# Side-chain changes in a minibinder against PspE

The target is the thiosulfate sulfurtransferase PspE, represented by this sequence: MKHITIDALQDALQTGTEAHIIDVRTPEEFNEGHIKGAKNIPLDTIPASVDSFNDEDEYIIICKRGGRALQAAEYLDNEHLNITVVDQGMDDWKGEITK

The starting design is a 93-residue minibinder: SLKLEGLNPREKAEEYLEHFLRLYSRRKRKLRKKYRGQGLSDYEVERKVAADPHQVYFGALVREFEAEVKAGADPEEVIAKIKKAIKELEKVL

Modelled complex:
């Protein structure tokens, strides 16, 4: 399973890189502000959502501080999906957010 | 996708195994989606997926290949077996 820093993710998005960003925080946290284009799949719903993932695509998993993202990423990686986990989280995000 | 450039034979065997596992998992997810579309419960879906003859056959190969790659003996022979299994699995995706 691959890892990326929050700063490296920000740099990639600023250069126009398209990414499948999965935010595993609660809906309340997501609605308070999230990375533009991110999809909210709360951690506890990840097992039920696994069949919606495409193994041809890379998915970047983020949460608030990295803990929930790692748990989600481990589950999805065991399904042999193409997963990159963010080592930090939205607490360290310095880029554009949307509601 | 297979990224083999610069890899030694053992590393290549690991890449072929990962590709096989990805296809196996893809087929399993397609079956779950099919059975959920028929309105089956999660329990019934998993029972039907586990009983699917191709899932049984390829599941046994997963266990065999994981053990052989982990053991590290004769990686070229293991690669040949995995490549054959990939071709078989592709026919029933």
């Amino acid at each position: 399973m691959k890892h990326i820093t929050i700063d490296a993710l920000q740099d990639a998005l600023q250069t126009g890189t398209e990414a499948h960003i999965i935010d595993v925080r609660t809906p309340e946290e997501f609605n308070e502000g999230h990375i533009k284009g991110a999809k909210n799949i709360p951690l506890d719903t990840i097992p039920a959502s696994v069949d919606s993932f495409n193994d041809e695509d890379e998915y970047i998993i983020i949460c608030k501080r990295g803990g929930r993202a790692l748990q989600a990423a481990e589950y999805l990686d065991n399904e042999h999906l193409n997963i990159t986990v963010v080592d930090q989280g939205m607490d360290d995000w310095k880029g554009e957010i949307t509601k | 996708s297979l990224k083999l450039e610069g890899l030694n034979p053992r590393e290549k065997a690991e890449e072929y195994l990962e590709h096989f596992l990805r296809l196996y998992s893809r087929r399993k997810r397609k079956l779950r989606k099919k059975y959920r579309g028929q309105g089956l419960s999660d329990y019934e879906v998993e029972r039907k997926v586990a009983a699917d003859p191709h899932q049984v056959y390829f599941g046994a190969l997963v266990r065999e290949f994981e053990a052989e790659v982990k053991a590290g003996a004769d990686p070229e022979e293991v690669i040949a077996k995995i490549k054959k299994a990939i071709k078989e699995l592709e026919k029933v995706l």

The site is largely acidic. Target residues V50, D51, N78 and E79 lie in helices, and F53, D55, E56, H80 and L81 in loops. The binder presents its first helix, with L21 and S25 against target H80, and R22, R26, R29, R32 and R36 facing the carboxylates.

All structures and effects described here come from a structure prediction model, and real binding may differ. Each round modifies the baseline, the best design so far. Residues belong to the binder unless assigned to the target, and changes lie in its first helix unless noted.

## Round 1: R26H + R32H

R26 forms salt bridges with target D55 and E56, and R32 with target E79. Replacing both with histidine is predicted to impair binding. The variant cannot be placed reliably, so its contacts are unknown. Histidine, shorter and mostly neutral, probably pairs poorly with these carboxylates.

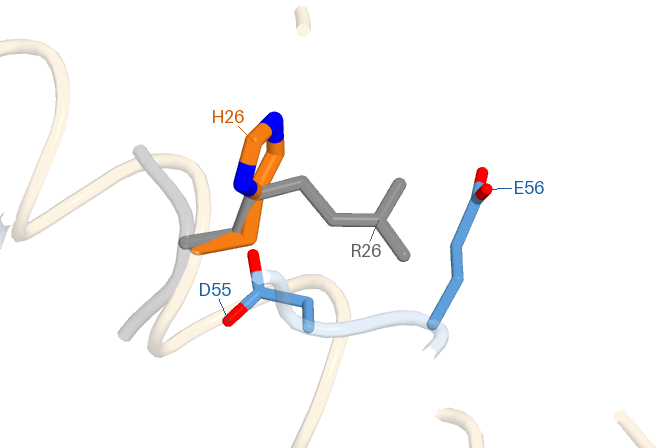
R26H beside target D55 and E56, with the old side chain gray, the new one orange and target residues blue. Each close-up shows one of several predicted models, with close polar atoms joined by dashes; only those that persist from model to model count as bonds in the text.

## Round 2: E18Y + R26I

E18 only grazes target H80, while R26 pairs with target D55 and E56. Predicted binding is weaker, and the binder's position becomes uncertain. Isoleucine's lack of charge is a plausible cause, though the tyrosine may contribute.

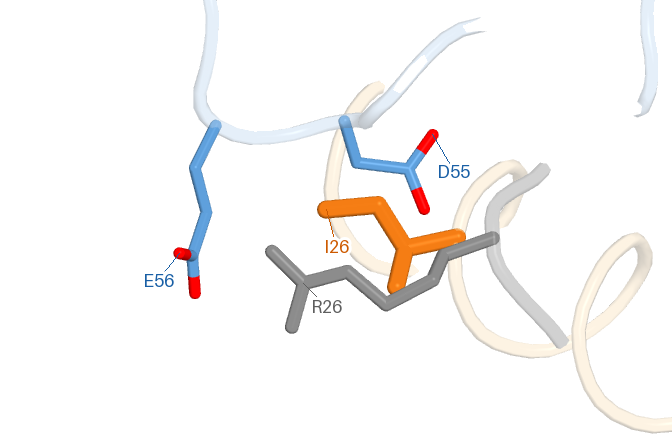
R26I beside target D55 and E56.

## Round 3: R32A + R36I

R32 and R36 form salt bridges with target E79 and D51, respectively. The changes are predicted to impair binding. No dependable arrangement emerges, perhaps because nonpolar side chains cannot tether this end of the helix to an acidic surface.

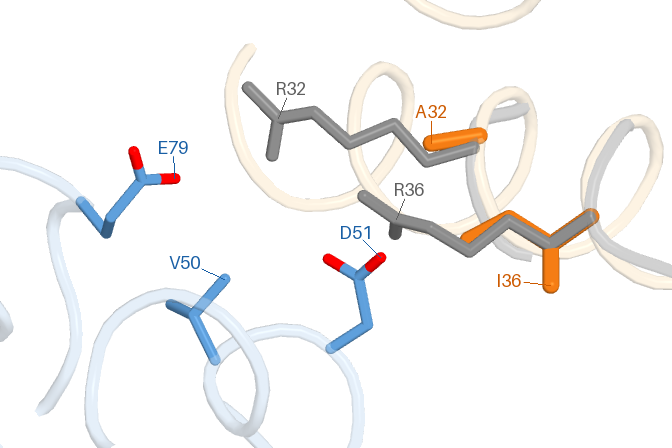
R32A + R36I laid onto the baseline pose, with target V50, D51 and E79.

## Round 4: R22E + R36H

R22 rests against target D55, and R36 pairs with target D51. The variant has weaker predicted binding and an unresolved interface. Glutamate may repel target D55, while histidine probably loses the salt bridge.

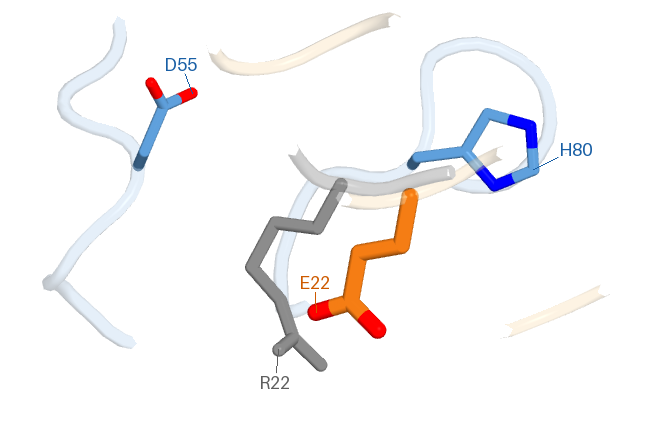
R22E beside target D55 and H80.

## Round 5: L21N + K33L

L21 lies against target H80, and K33 makes only glancing contact with target D51. Together the changes are predicted to improve binding, and both enter the baseline.

N21 keeps the contact with target H80, L33 settles against target D51, and the unchanged E18 gains a hydrogen bond to target H80. A small polar neighbor may help E18 reach the histidine, while leucine may add packing and support the helix. Neither change is tested alone, so the gain belongs to the pair.

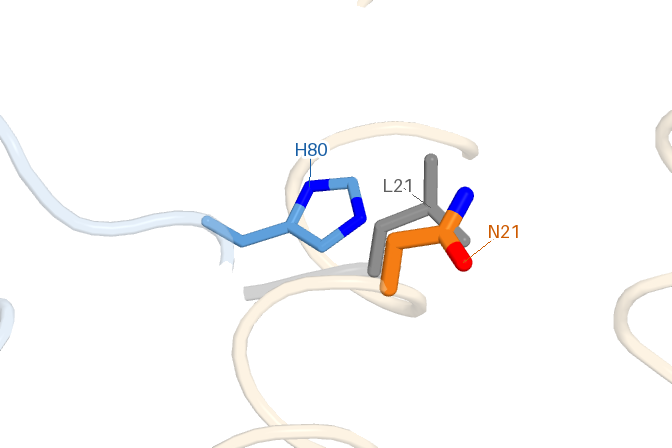
L21N beside target H80.

## Round 6: N21Q + R29L

N21 contacts target H80. In this baseline, R29 nestles against target V50, D51 and L81, forms salt bridges with target D55 and E79, and hydrogen-bonds to the latter's backbone. Predicted binding is far weaker, with no trustworthy placement. Leucine could offer packing but none of the polar bonds, which probably matters more than the extra length of glutamine.

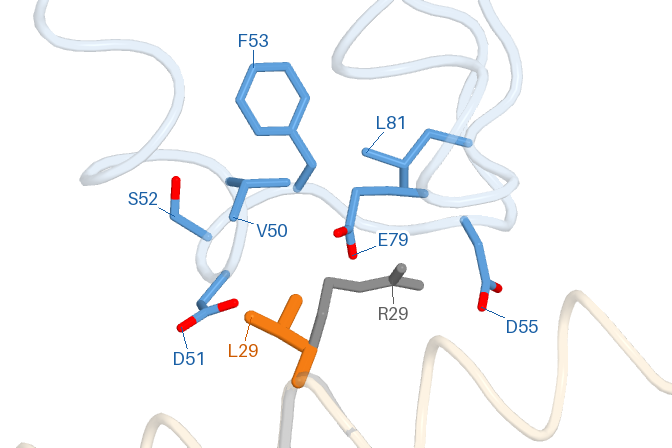
R29L laid onto the baseline pose, with target residues including V50, D51, D55, E79 and L81.

## Round 7: R26Y + K28R

R26 bridges target D55 and E56, whereas K28 just brushes target E79. These changes are predicted to impair binding severely. The new contacts are uncertain, but an arginine at the margin apparently cannot make up for one that faces the carboxylates.

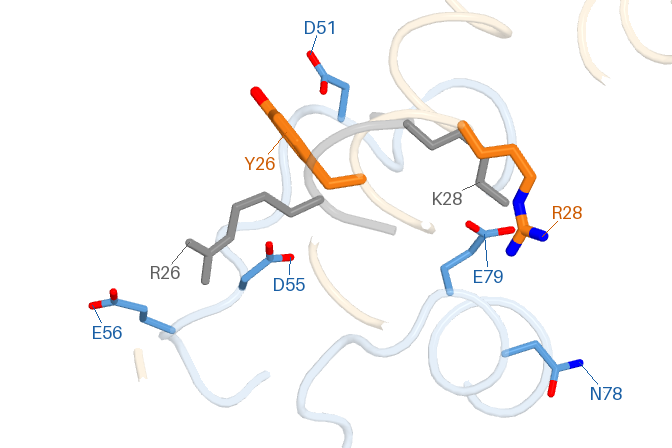
R26Y + K28R with target D51, D55, E56, N78 and E79.

## Round 8: E18R + N21F

E18 hydrogen-bonds to target H80, and N21 sits against the same residue. Predicted binding weakens, and the binder finds no clear position. Arginine cannot accept a hydrogen bond as glutamate does, and phenylalanine may crowd the histidine.

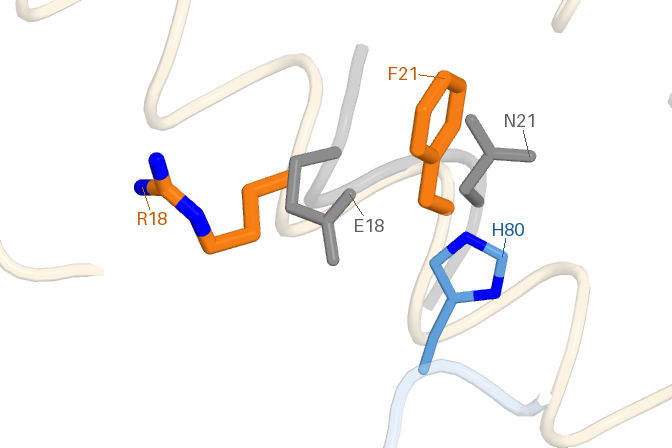
E18R + N21F beside target H80.

## Round 9: E18D + R36V

At opposite ends of the interface, E18 bonds to target H80 and R36 pairs with target D51. A large loss of binding is predicted, leaving the geometry in doubt. Aspartate may be too short and valine cannot form a salt bridge, so both ends could loosen at once.

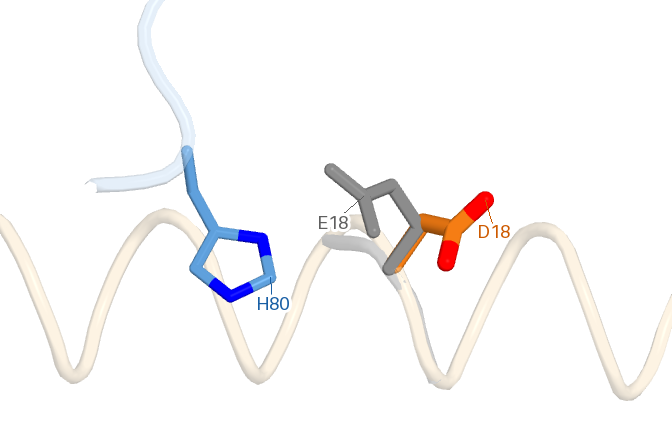
E18D laid onto the baseline pose, with target H80.

## Round 10: R22Y + L33R

R22 leans on target D55, and L33 on target D51. Predicted binding is much weaker, and no reliable contacts are available to explain it. Net charge is unchanged, which suggests that the location and shape of the charged side chains matter.

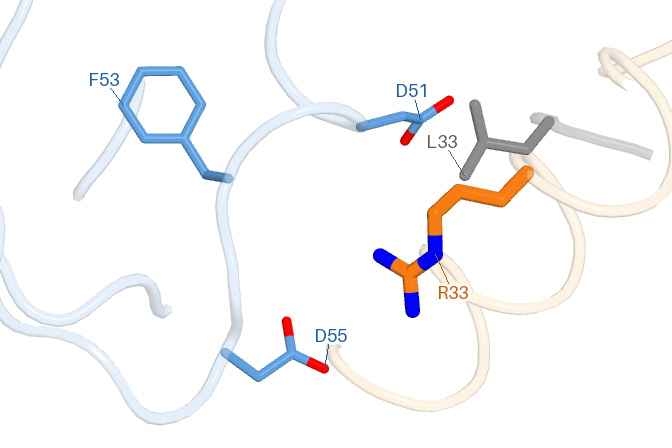
L33R with target D51, F53 and D55.

## Round 11: S25T + R26N

S25 touches target H80, while R26 pairs with target D55 and E56. The combination is predicted to impair binding greatly, and the complex is poorly defined. Short, neutral asparagine forfeits the salt bridges, and branched threonine may also suit the helix poorly.

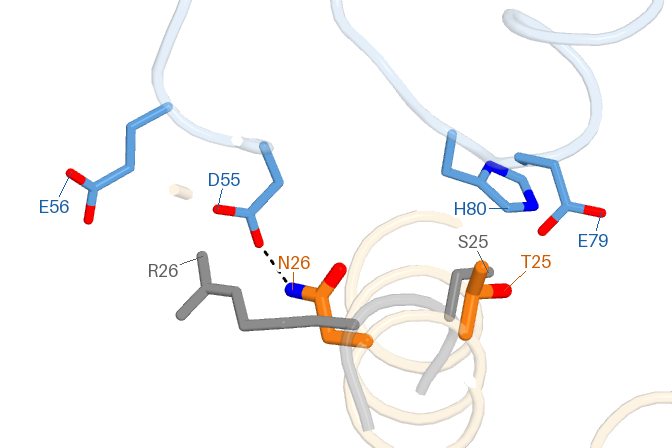
S25T + R26N with target D55, E56, E79 and H80.

## Round 12: N21K + K28M

N21 meets target H80, and K28 lies at the fringe of target E79. Predicted binding declines, without a settled interface. Lysine may fit poorly beside the histidine, or removing the charge at position 28 may reduce attraction to the site.

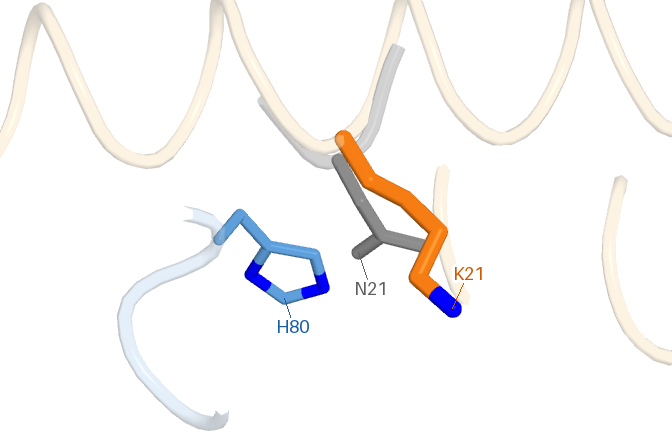
N21K beside target H80.

## Round 13: E18T + R29Y

E18 bonds to target H80, and R29 holds its network around target D55 and E79. Binding is predicted to be far weaker. Although the new contacts cannot be read, a rigid, neutral ring seems unlikely to reproduce arginine's bonds, and threonine may fall short of the histidine.

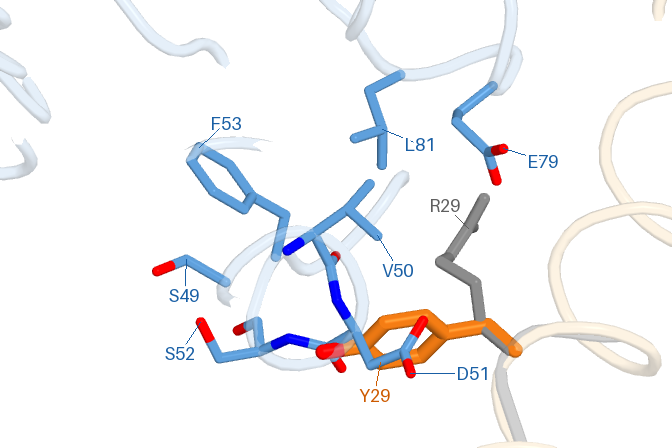
R29Y laid onto the baseline pose, with target residues including V50, D51, F53, E79 and L81.

## Round 14: N21K + L33R

N21 and L33 lie against target H80 and D51, respectively. Making both basic is predicted to impair binding. The docking is too uncertain to show why, but extra positive charge alone appears insufficient, even at an acidic site.

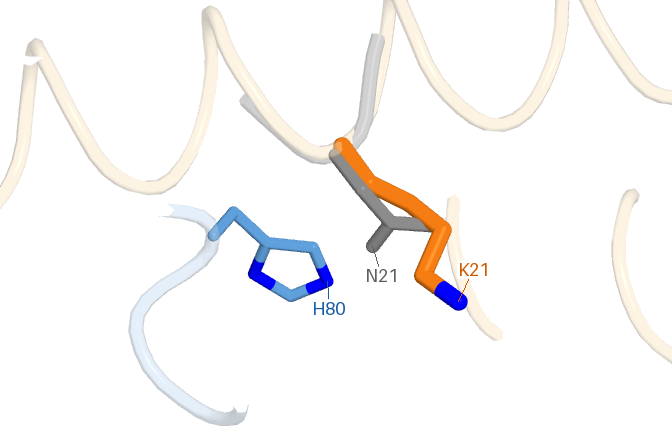
N21K next to target H80.

## Round 15: R22K + R26N

R22 contacts target D55, and R26 forms salt bridges with target D55 and E56. Predicted binding falls sharply, with no well-defined complex. Lysine preserves the charge at position 22, so losing R26 is the likelier cause, although the changes are not separated.

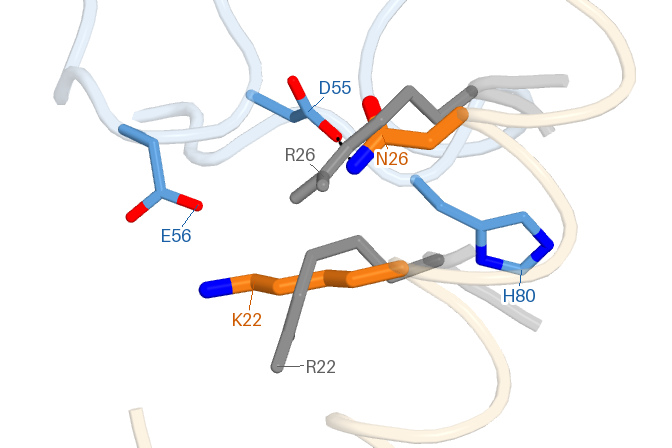
R22K + R26N with target D55, E56 and H80.

## Round 16: E18M + R29A

E18 hydrogen-bonds to target H80, while R29 combines packing with bonds to target D55 and E79. The result is much weaker predicted binding and an unreliable placement. Alanine presumably leaves the center of the interface unfilled, and methionine is a poor hydrogen-bond partner.

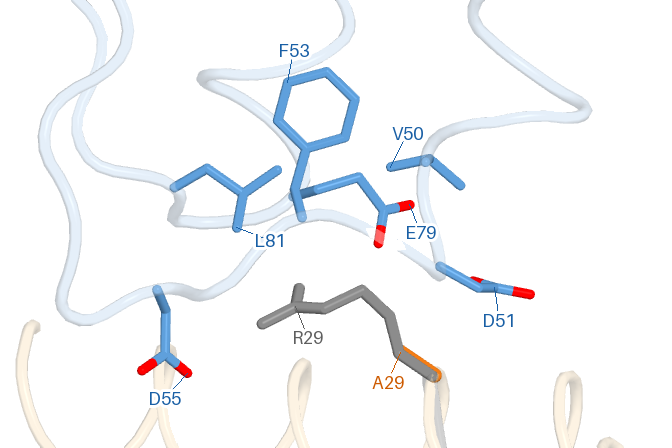
R29A laid onto the baseline pose, with target V50, D51, F53, D55, E79 and L81.

## Round 17: E18N + L33R

E18 bonds to target H80, and L33 rests on target D51. The pair is predicted to impair binding, and its contacts remain undetermined. Asparagine may lack the reach of glutamate. L33R accompanies a predicted loss with every partner tried, hinting that arginine fits poorly here despite the nearby aspartate.

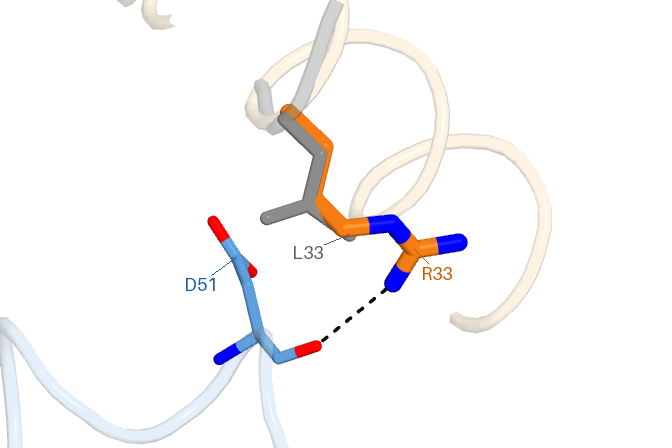
L33R beside target D51.

## Round 18: S25F + V49T

S25 sits against target H80, while V49, in the binder's second helix, has no consistent contact with the target. Predicted binding is far stronger, and both changes join the baseline.

F25 lies against both target E79 and H80, whereas T49 still makes no stable contact. The broad phenyl ring probably covers surface that serine leaves open. This makes S25F the likelier contributor, but an indirect effect of V49T cannot be excluded.

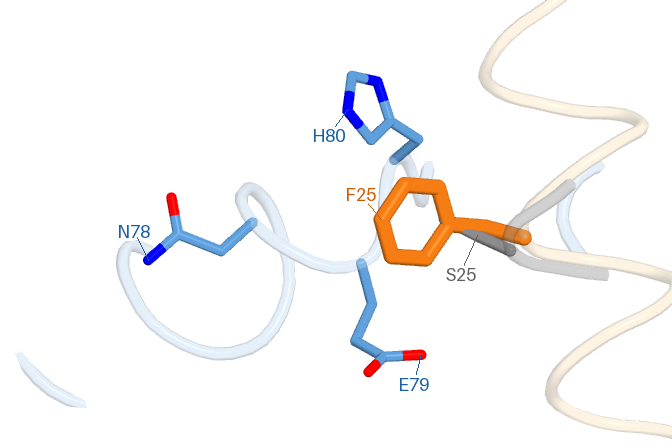
S25F with target N78, E79 and H80.

## The resulting design

The best design carries L21N + S25F + K33L + V49T: SLKLEGLNPREKAEEYLEHFNRLYFRRKRKLRLKYRGQGLSDYEVERKTAADPHQVYFGALVREFEAEVKAGADPEEVIAKIKKAIKELEKVL

Its predicted binding is far stronger than that of the start, and its interface is modelled with confidence. All the original interface arginines remain, with some shifts in their contacts. R26 keeps its salt bridge to target D55 but not to target E56, and R32 now engages target D51 as well as E79. L33 is no longer among the main contacts.

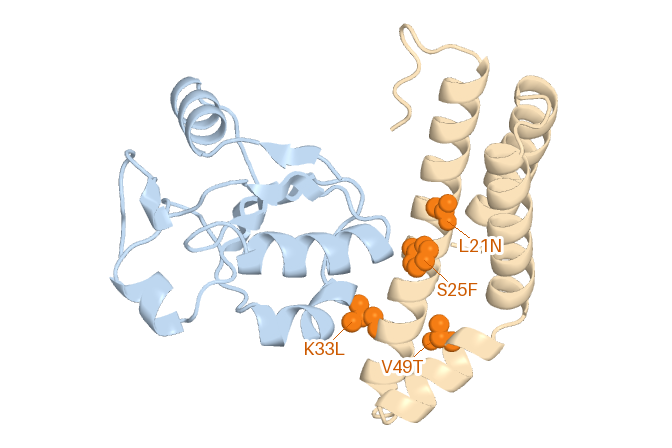
The whole final complex, with the target pale blue, the binder pale orange and side chains that differ from the start as orange spheres.

## What PspE wants from a binder

The predictions favor a helix that lines up arginines along the target's acidic surface. R29 is central, combining packing against target V50, D51 and L81 with salt bridges to target D55 and E79 and a backbone hydrogen bond. R22 and R26 meet target D55 on one side, while R32 and R36 engage target D51 on the other.

Around target H80, the favored combination is a hydrogen-bonding glutamate at position 18, a compact polar asparagine at 21 and an aromatic ring at 25 that also reaches target E79. Leucine at 33 and threonine at 49 accompany the predicted gains, though their own roles are unclear.

The predictions disfavor variants that replace the interface arginines or E18, enlarge N21, or put arginine at 33. Because every change is tested in a pair, these preferences are inferences, best supported at positions 18, 26 and 29, where chemically varied replacements all accompany weaker predicted binding.